A minibinder for DNA maturase A of phage T3

Our starting design is an 88-residue minibinder that lays two helices and its opening loop against a largely helical surface of DNA maturase A, from Enterobacteria phage T3. Every structure and binding effect here is predicted, and none is measured.

The starting binder: MLSNKELVREIRKVGKLALEASENGDPNAESYGKALIDHLDVWRDDLHIFGSKEVYEAMEEALILIKKFLKDPKLDAVLKEVRRLLAQ

The target: MEVDKSLIAFLEMLDTAMAQRMLADLANDEKRTPQLYNAINKLLDRHKFQIGKLQPDVHILGGLAGALEEYKEKVGDNGLTDDDIYTLQ

Modelled complex:
């Protein structure tokens, strides 16, 4: 088997597995932390403009992107809370 | 969803392929190992998301195989984190 193709496929598989677990962790209150959203942002940044090429990753990445956008809106919508939240961002 | 069993199998396979390439004198063996290590290093502080000791055991095994022929500070850093997760 060609090692270059096998390595590329493996690295994409690893990121897919990470994305699947991130999506599952969004449903777990204990794991839904700022660090999780930072990891999601990092994954989406690495895969930006590639969503249409990675099936079934398109559905997973869409779910993560939606969750990240909701989080960003809540942080901004909480602008009436302690200002320290904004400075920590 | 990719199962932990599938992950373990694929991680072990990549580790073996990298070592076999090195033992066969493949000039690309180091670049294969380094690409894996660089990728895992991107995720080093996020590896806990896998949430599976069997996945971490497979990662440790693969990194030990690659360490036999590749010296890289990132390898040492990733291996340390994998071992920390195993010790929890």
């Amino acid at each position: 088997m060609e090692v270059d193709k096998s390595l590329i496929a493996f690295l994409e598989m690893l990121d897919t597995a990470m994305a699947q677990r991130m999506l599952a962790d969004l449903a777990n209150d204990e794991k839904r932390t700022p660090q999780l959203y930072n990891a999601i942002n990092k994954l989406l940044d690495r895969h930006k403009f590639q969503i249409g090429k990675l099936q079934p990753d398109v559905h997973i990445l869409g779910g993560l992107a939606g969750a990240l956008e909701e989080y960003k809106e809540k942080v901004g919508d909480n602008g009436l809370t302690d200002d320290d939240i904004y400075t920590l961002q | 969803m990719l199962s932990n069993k599938e992950l373990v199998r694929e991680i072990r396979k990549v580790g073996k392929l990298a070592l076999e390439a090195s033992e066969n004198g493949d000039p690309n063996a180091e670049s294969y190992g380094k690409a894996l290590i660089d990728h895992l290093d991107v995720w080093r502080d996020d590896l806990h998301i896998f949430g599976s000791k069997e996945v971490y055991e497979a990662m440790e095994e693969a990194l030990i195989l690659i360490k036999k022929f590749l010296k890289d500070p990132k390898l040492d850093a990733v291996l340390k984190e994998v071992r920390r997760l195993l010790a929890q």

The binder's opening loop meets target Gln20 and Arg21, and its first helix covers target Phe10, Met13 and Ala17. Its second helix rests on target Met18 and Met22 and makes polar contacts with target Asp15, Lys42 and Arg46. Each design mutates the baseline, the best binder so far, and only improvements carry forward.

Carrying asparagine 4 to glutamine, the binder is predicted to attach less firmly. Asn4 hydrogen-bonds to target Arg21, which the longer glutamine only grazes, and binder Leu2 loses its backbone hydrogen bonds to the target. The amide's reach seems to matter.

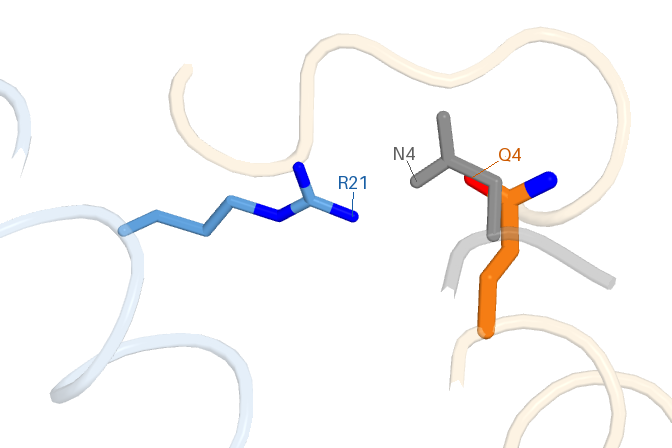
Asparagine 4 to glutamine beside target Arg21, with the old side chain gray, the new one orange and the target blue. Throughout, dashed lines are the polar contacts of just the one model drawn; the text goes by what most predictions agree on, which may be fewer bonds.

What aspartate 46 to phenylalanine does to predicted binding is weaken it greatly. Asp46 forms a salt bridge with target Lys42, which an uncharged ring cannot replace. That is a plausible cause, though the mutant has no reliable placement to inspect.

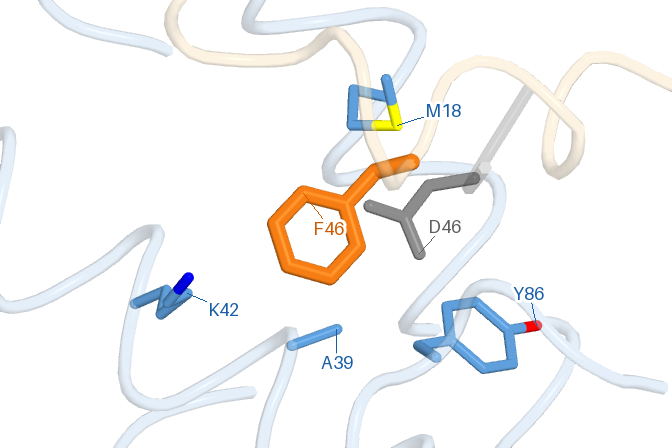
Aspartate 46 to phenylalanine, with target Met18, Ala39, Lys42 and Tyr86.

Given glutamate 10 to phenylalanine, modelled binding drops. The ring keeps glutamate's contacts with target Phe10 and Met13 and adds Leu14. However, binder Ile11 leaves target Phe10 and binder Leu2 leaves Met13, so the bulk may displace its neighbors.

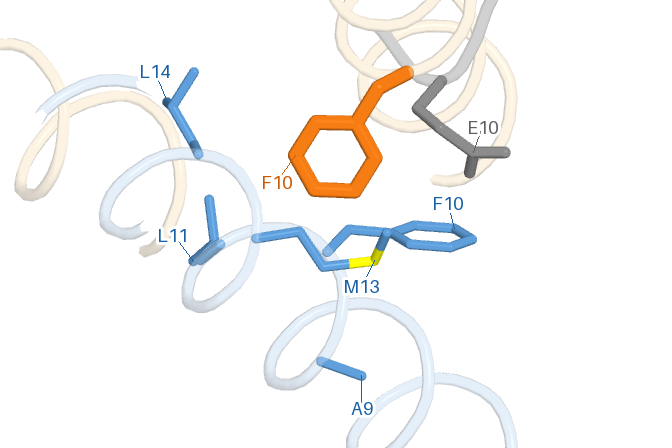
Glutamate 10 to phenylalanine, with target Phe10, Met13 and Leu14.

Lysine 13 to tyrosine appears detrimental to predicted binding. Neither side chain holds a lasting contact with the target. The effect may be indirect, since binder His39 loses its hydrogen bond to target Arg46, and binder Phe50 leaves target Leu14 and Ala17.

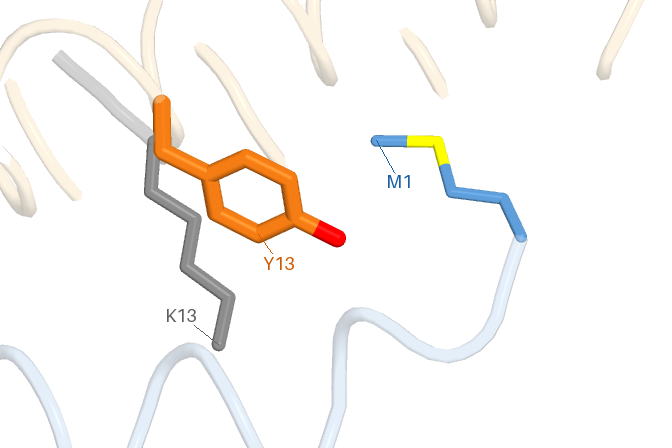
Lysine 13 to tyrosine, with target Met1.

Swapped into the baseline, histidine 39 to glutamate impairs computed binding. On the second helix, His39 hydrogen-bonds to both target Asp15 and Arg46. Glutamate makes a salt bridge to the arginine but brings negative charge beside the aspartate, and that repulsion probably outweighs the gain.

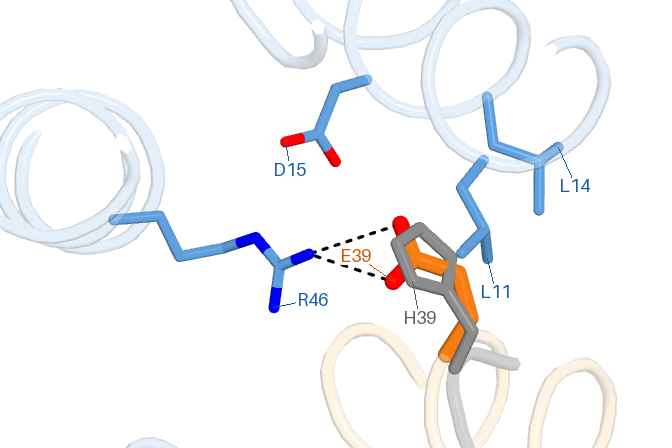
Histidine 39 to glutamate, with target Leu11, Leu14, Asp15 and Arg46.

Carrying methionine 1 to leucine, leucine 7 to tryptophan and phenylalanine 50 to glutamine, the binder is expected to attach far less firmly. The original residues touch the target between Leu14 and Arg21, while the mutant finds no dependable position. Crowding or lost hydrophobic contact could be responsible, but we cannot separate the mutations.

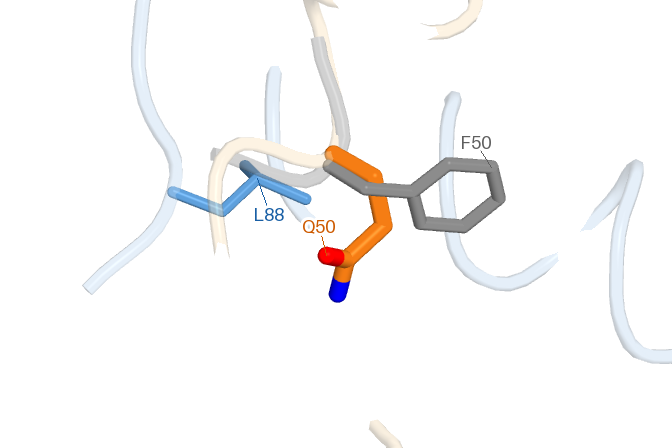
Phenylalanine 50 to glutamine, with target Leu88 and the old binder overlaid on the new pose.

What methionine 1 to serine does to predicted binding is strengthen it slightly. Methionine lies against target Gln20 and Arg21, whereas serine just brushes Gln20. The contacts do not explain the gain, but Ser1 joins the baseline.

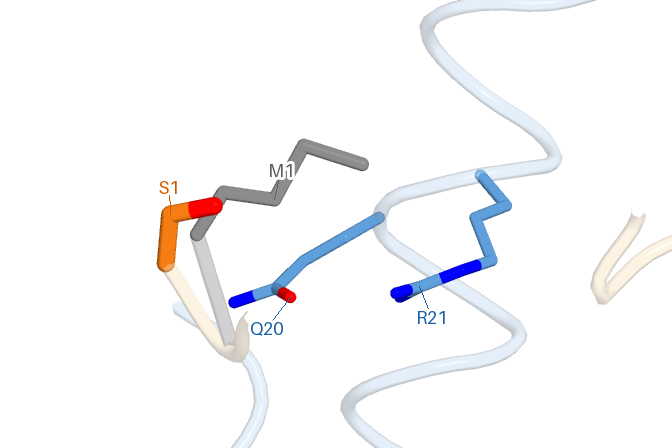
Methionine 1 to serine, with target Gln20 and Arg21.

Given isoleucine 11 to phenylalanine, modelled binding stays about level. The ring extends this first-helix contact from target Phe10 to Leu14 as well, but binder Leu2 loses target Thr16 and Ala17. The changes may cancel, and Ile11 stays.

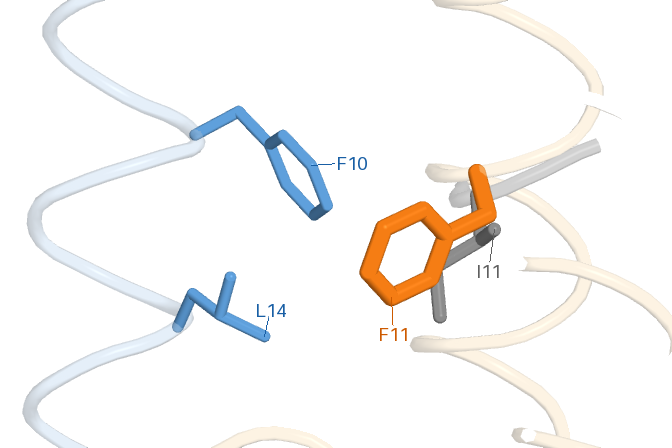
Isoleucine 11 to phenylalanine, with target Phe10 and Leu14.

Together, leucine 2 to isoleucine, valine 14 to histidine and alanine 21 to methionine appear beneficial to predicted binding. Ile2 keeps leucine's contacts and backbone hydrogen bonds, and adds packing against target Gln20. His14 covers target Phe10, as valine does, and also reaches Ser6. Position 21 has no stable target contact either way. Broader coverage may explain the gain, though no single mutation can take the credit. All three enter the baseline.

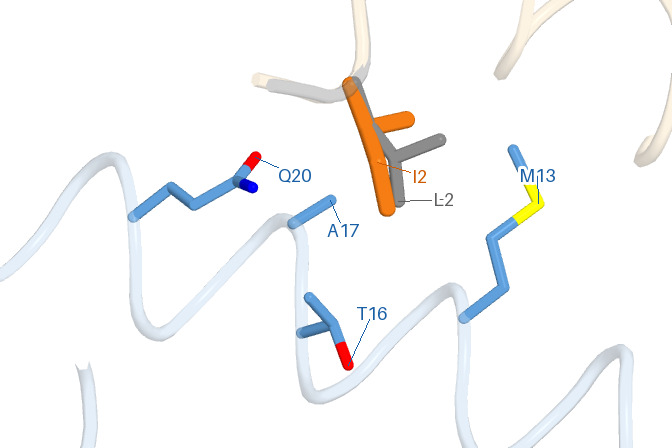
Leucine 2 to isoleucine, with target Met13, Thr16, Ala17 and Gln20.

Swapped into the baseline, tryptophan 43 to isoleucine boosts computed binding. Tryptophan hydrogen-bonds to target Asp15 and touches Met18, Met22, Lys42, Leu43 and Arg46. Isoleucine keeps only Met18, which binder Asp46 now touches too. So the improvement comes with fewer contacts, and they alone cannot explain it. Perhaps the smaller side chain lets the second helix settle more comfortably. We carry Ile43 forward.

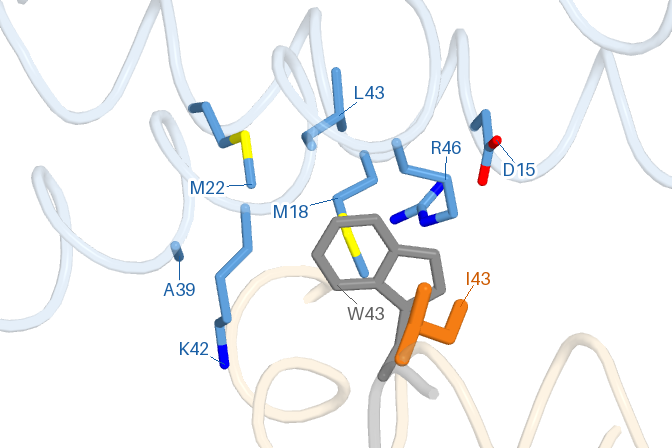
Tryptophan 43 to isoleucine, with target Asp15, Met18, Met22 and Lys42.

Carrying isoleucine 11 to phenylalanine, tyrosine 32 to phenylalanine and valine 42 to glutamate, the binder is predicted to attach about as firmly. Phe11 keeps target Phe10 and Leu14, and Phe32 keeps target Leu7 while adding Val3. Glu42, like valine, leans on target Arg46, with no salt bridge despite the opposite charges. The baseline stands.

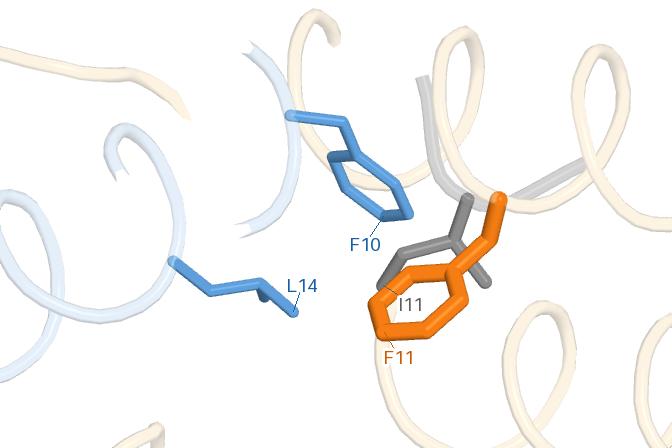
Isoleucine 11 to phenylalanine, with target Phe10 and Leu14.

Leucine 17 to isoleucine leaves modelled binding much as it is. Neither isomer steadily engages the target from this first-helix position, which probably explains the indifference.

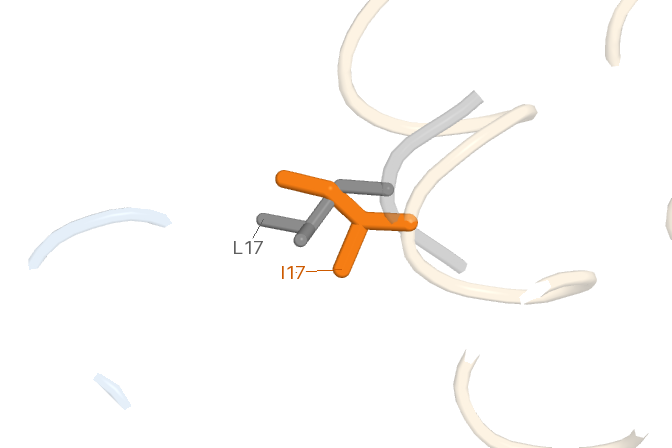
Leucine 17 to isoleucine, with no target residue near enough to draw.

Given phenylalanine 50 to methionine, predicted binding stays roughly level. Both side chains rest on target Ala17 and Met18, suggesting that a flexible hydrophobic chain serves this patch as well as a ring.

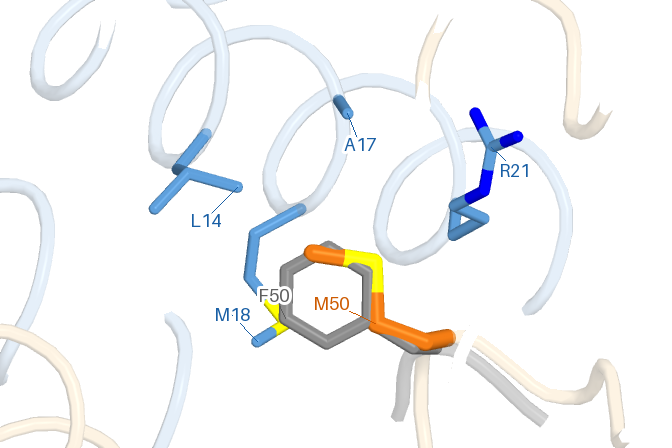
Phenylalanine 50 to methionine, with target Leu14, Ala17, Met18 and Arg21.

Serine 1 to asparagine appears inconsequential for computed binding. Asparagine sits against target Gln20, which serine only skims, but closer contact at the tip of the chain brings no evident reward.

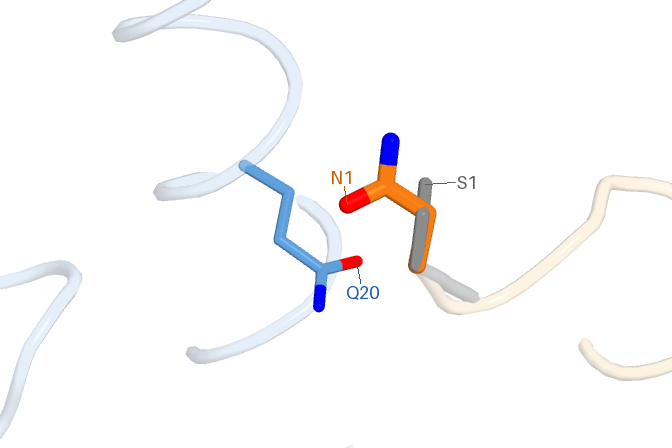
Serine 1 to asparagine, with target Gln20.

Swapped into the baseline, isoleucine 37 to valine hardly alters predicted binding. Although it belongs to the second helix, this position has no consistent target partner with either residue, so trimming it probably costs the interface little.

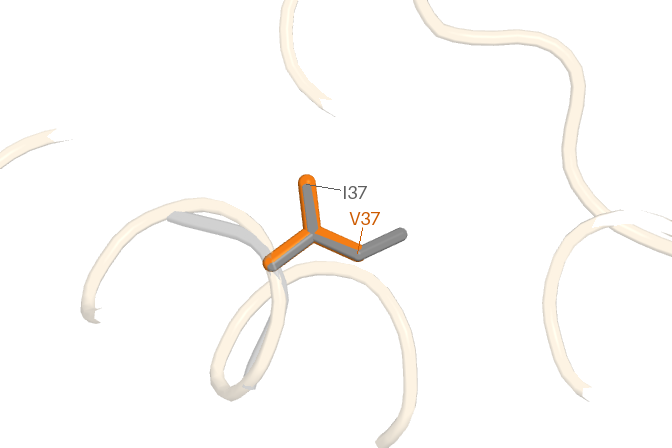
Isoleucine 37 to valine, with no target residue near enough to draw.

Carrying tyrosine 32 to lysine, the binder is expected to attach far less firmly. Tyr32 covers target Leu7, and the mutant cannot be placed with confidence. Since phenylalanine is tolerated here in combination, the likely trouble is trading a ring for a charge beside a hydrophobic patch.

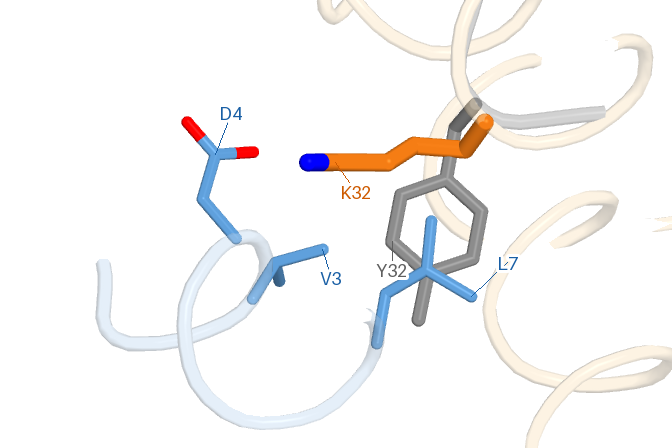
Tyrosine 32 to lysine, with target Val3, Asp4 and Leu7 and the old binder overlaid on the new pose.

What serine 1 to methionine, tyrosine 32 to lysine and aspartate 46 to arginine do to modelled binding is weaken it greatly. Binder Met1 regains target Gln20 and Arg21, and Lys32 lies on target Val3 and Leu7. The new arginine gives up the salt bridge to target Lys42 and approaches the target's own Arg46. Repulsion is plausible, but Lys32 alone already brings a large predicted loss, so the arginine's share is unknown.

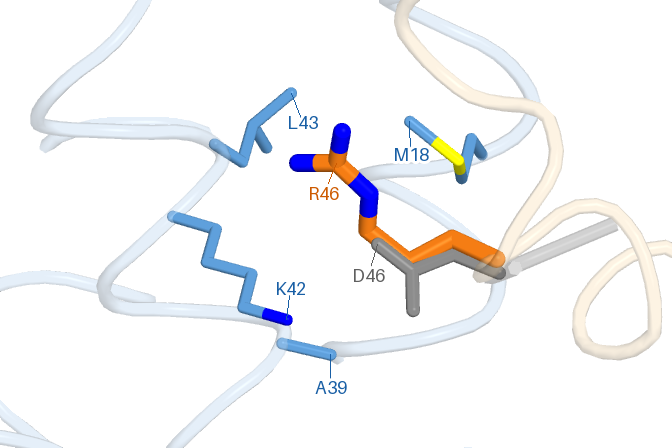
Aspartate 46 to arginine, with target Met18, Ala39, Lys42 and Leu43.

Given isoleucine 2 to arginine, predicted binding drops. Arginine retains target Met13 but loses isoleucine's packing against Thr16, Ala17 and Gln20, along with the backbone hydrogen bond to target Arg21. A compact hydrophobic residue seems better at seating this loop.

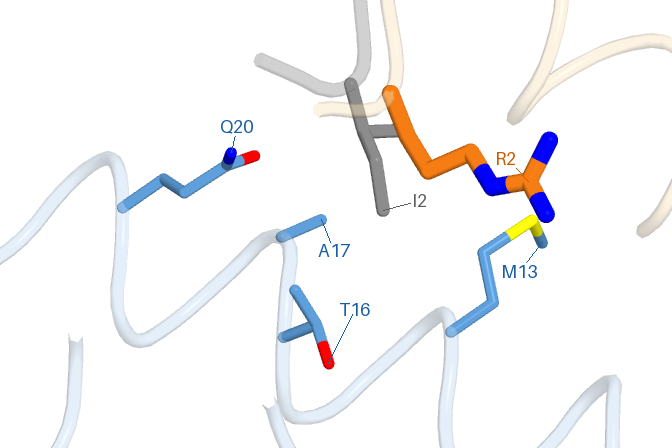
Isoleucine 2 to arginine, with target Met13, Thr16, Ala17 and Gln20.

Isoleucine 49 to valine appears inconsequential for computed binding. Valine keeps the contacts with target Arg21 and Met22 and also touches Met18, so the shorter branch seems sufficient. The baseline retains Ile49.

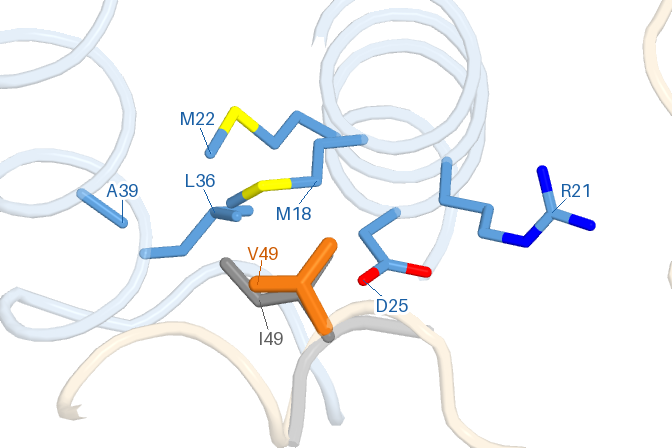
Isoleucine 49 to valine, with target Met18, Arg21 and Met22.

The best design overall therefore carries Ser1, Ile2, His14, Met21 and Ile43. Its interface is confidently modelled, and its predicted binding is far better than that of the start.

Its sequence: SISNKELVREIRKHGKLALEMSENGDPNAESYGKALIDHLDVIRDDLHIFGSKEVYEAMEEALILIKKFLKDPKLDAVLKEVRRLLAQ

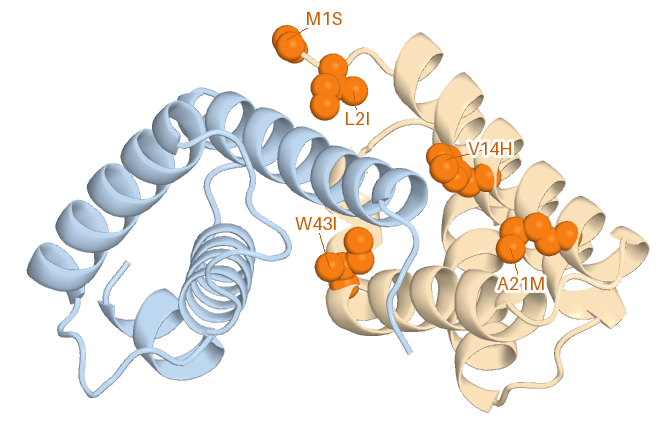
The whole final complex, with the target pale blue, the binder pale orange and the side chains that differ from the start as orange spheres.

So what does this target want? The predictions favor hydrophobic cover along the target surface from Leu7 to Met22. On the binder, that means a branched hydrophobic residue at 2, a ring at 32, and isoleucine in preference to tryptophan at 43. Positions 11, 49 and 50 tolerate the hydrophobic alternatives tried, and a small polar residue has a slight edge at 1. His14 and Met21 are supported only in company with Ile2.

Around that cover, the predictions favor well-matched polar partners: binder Asn4 for target Arg21, binder His39 for target Asp15, and binder Asp46 for target Lys42. They argue against positive charge at binder positions 2 and 32, a longer amide at 4, aromatic bulk at 10 or 13, an acid at 39, and giving up the acid at 46.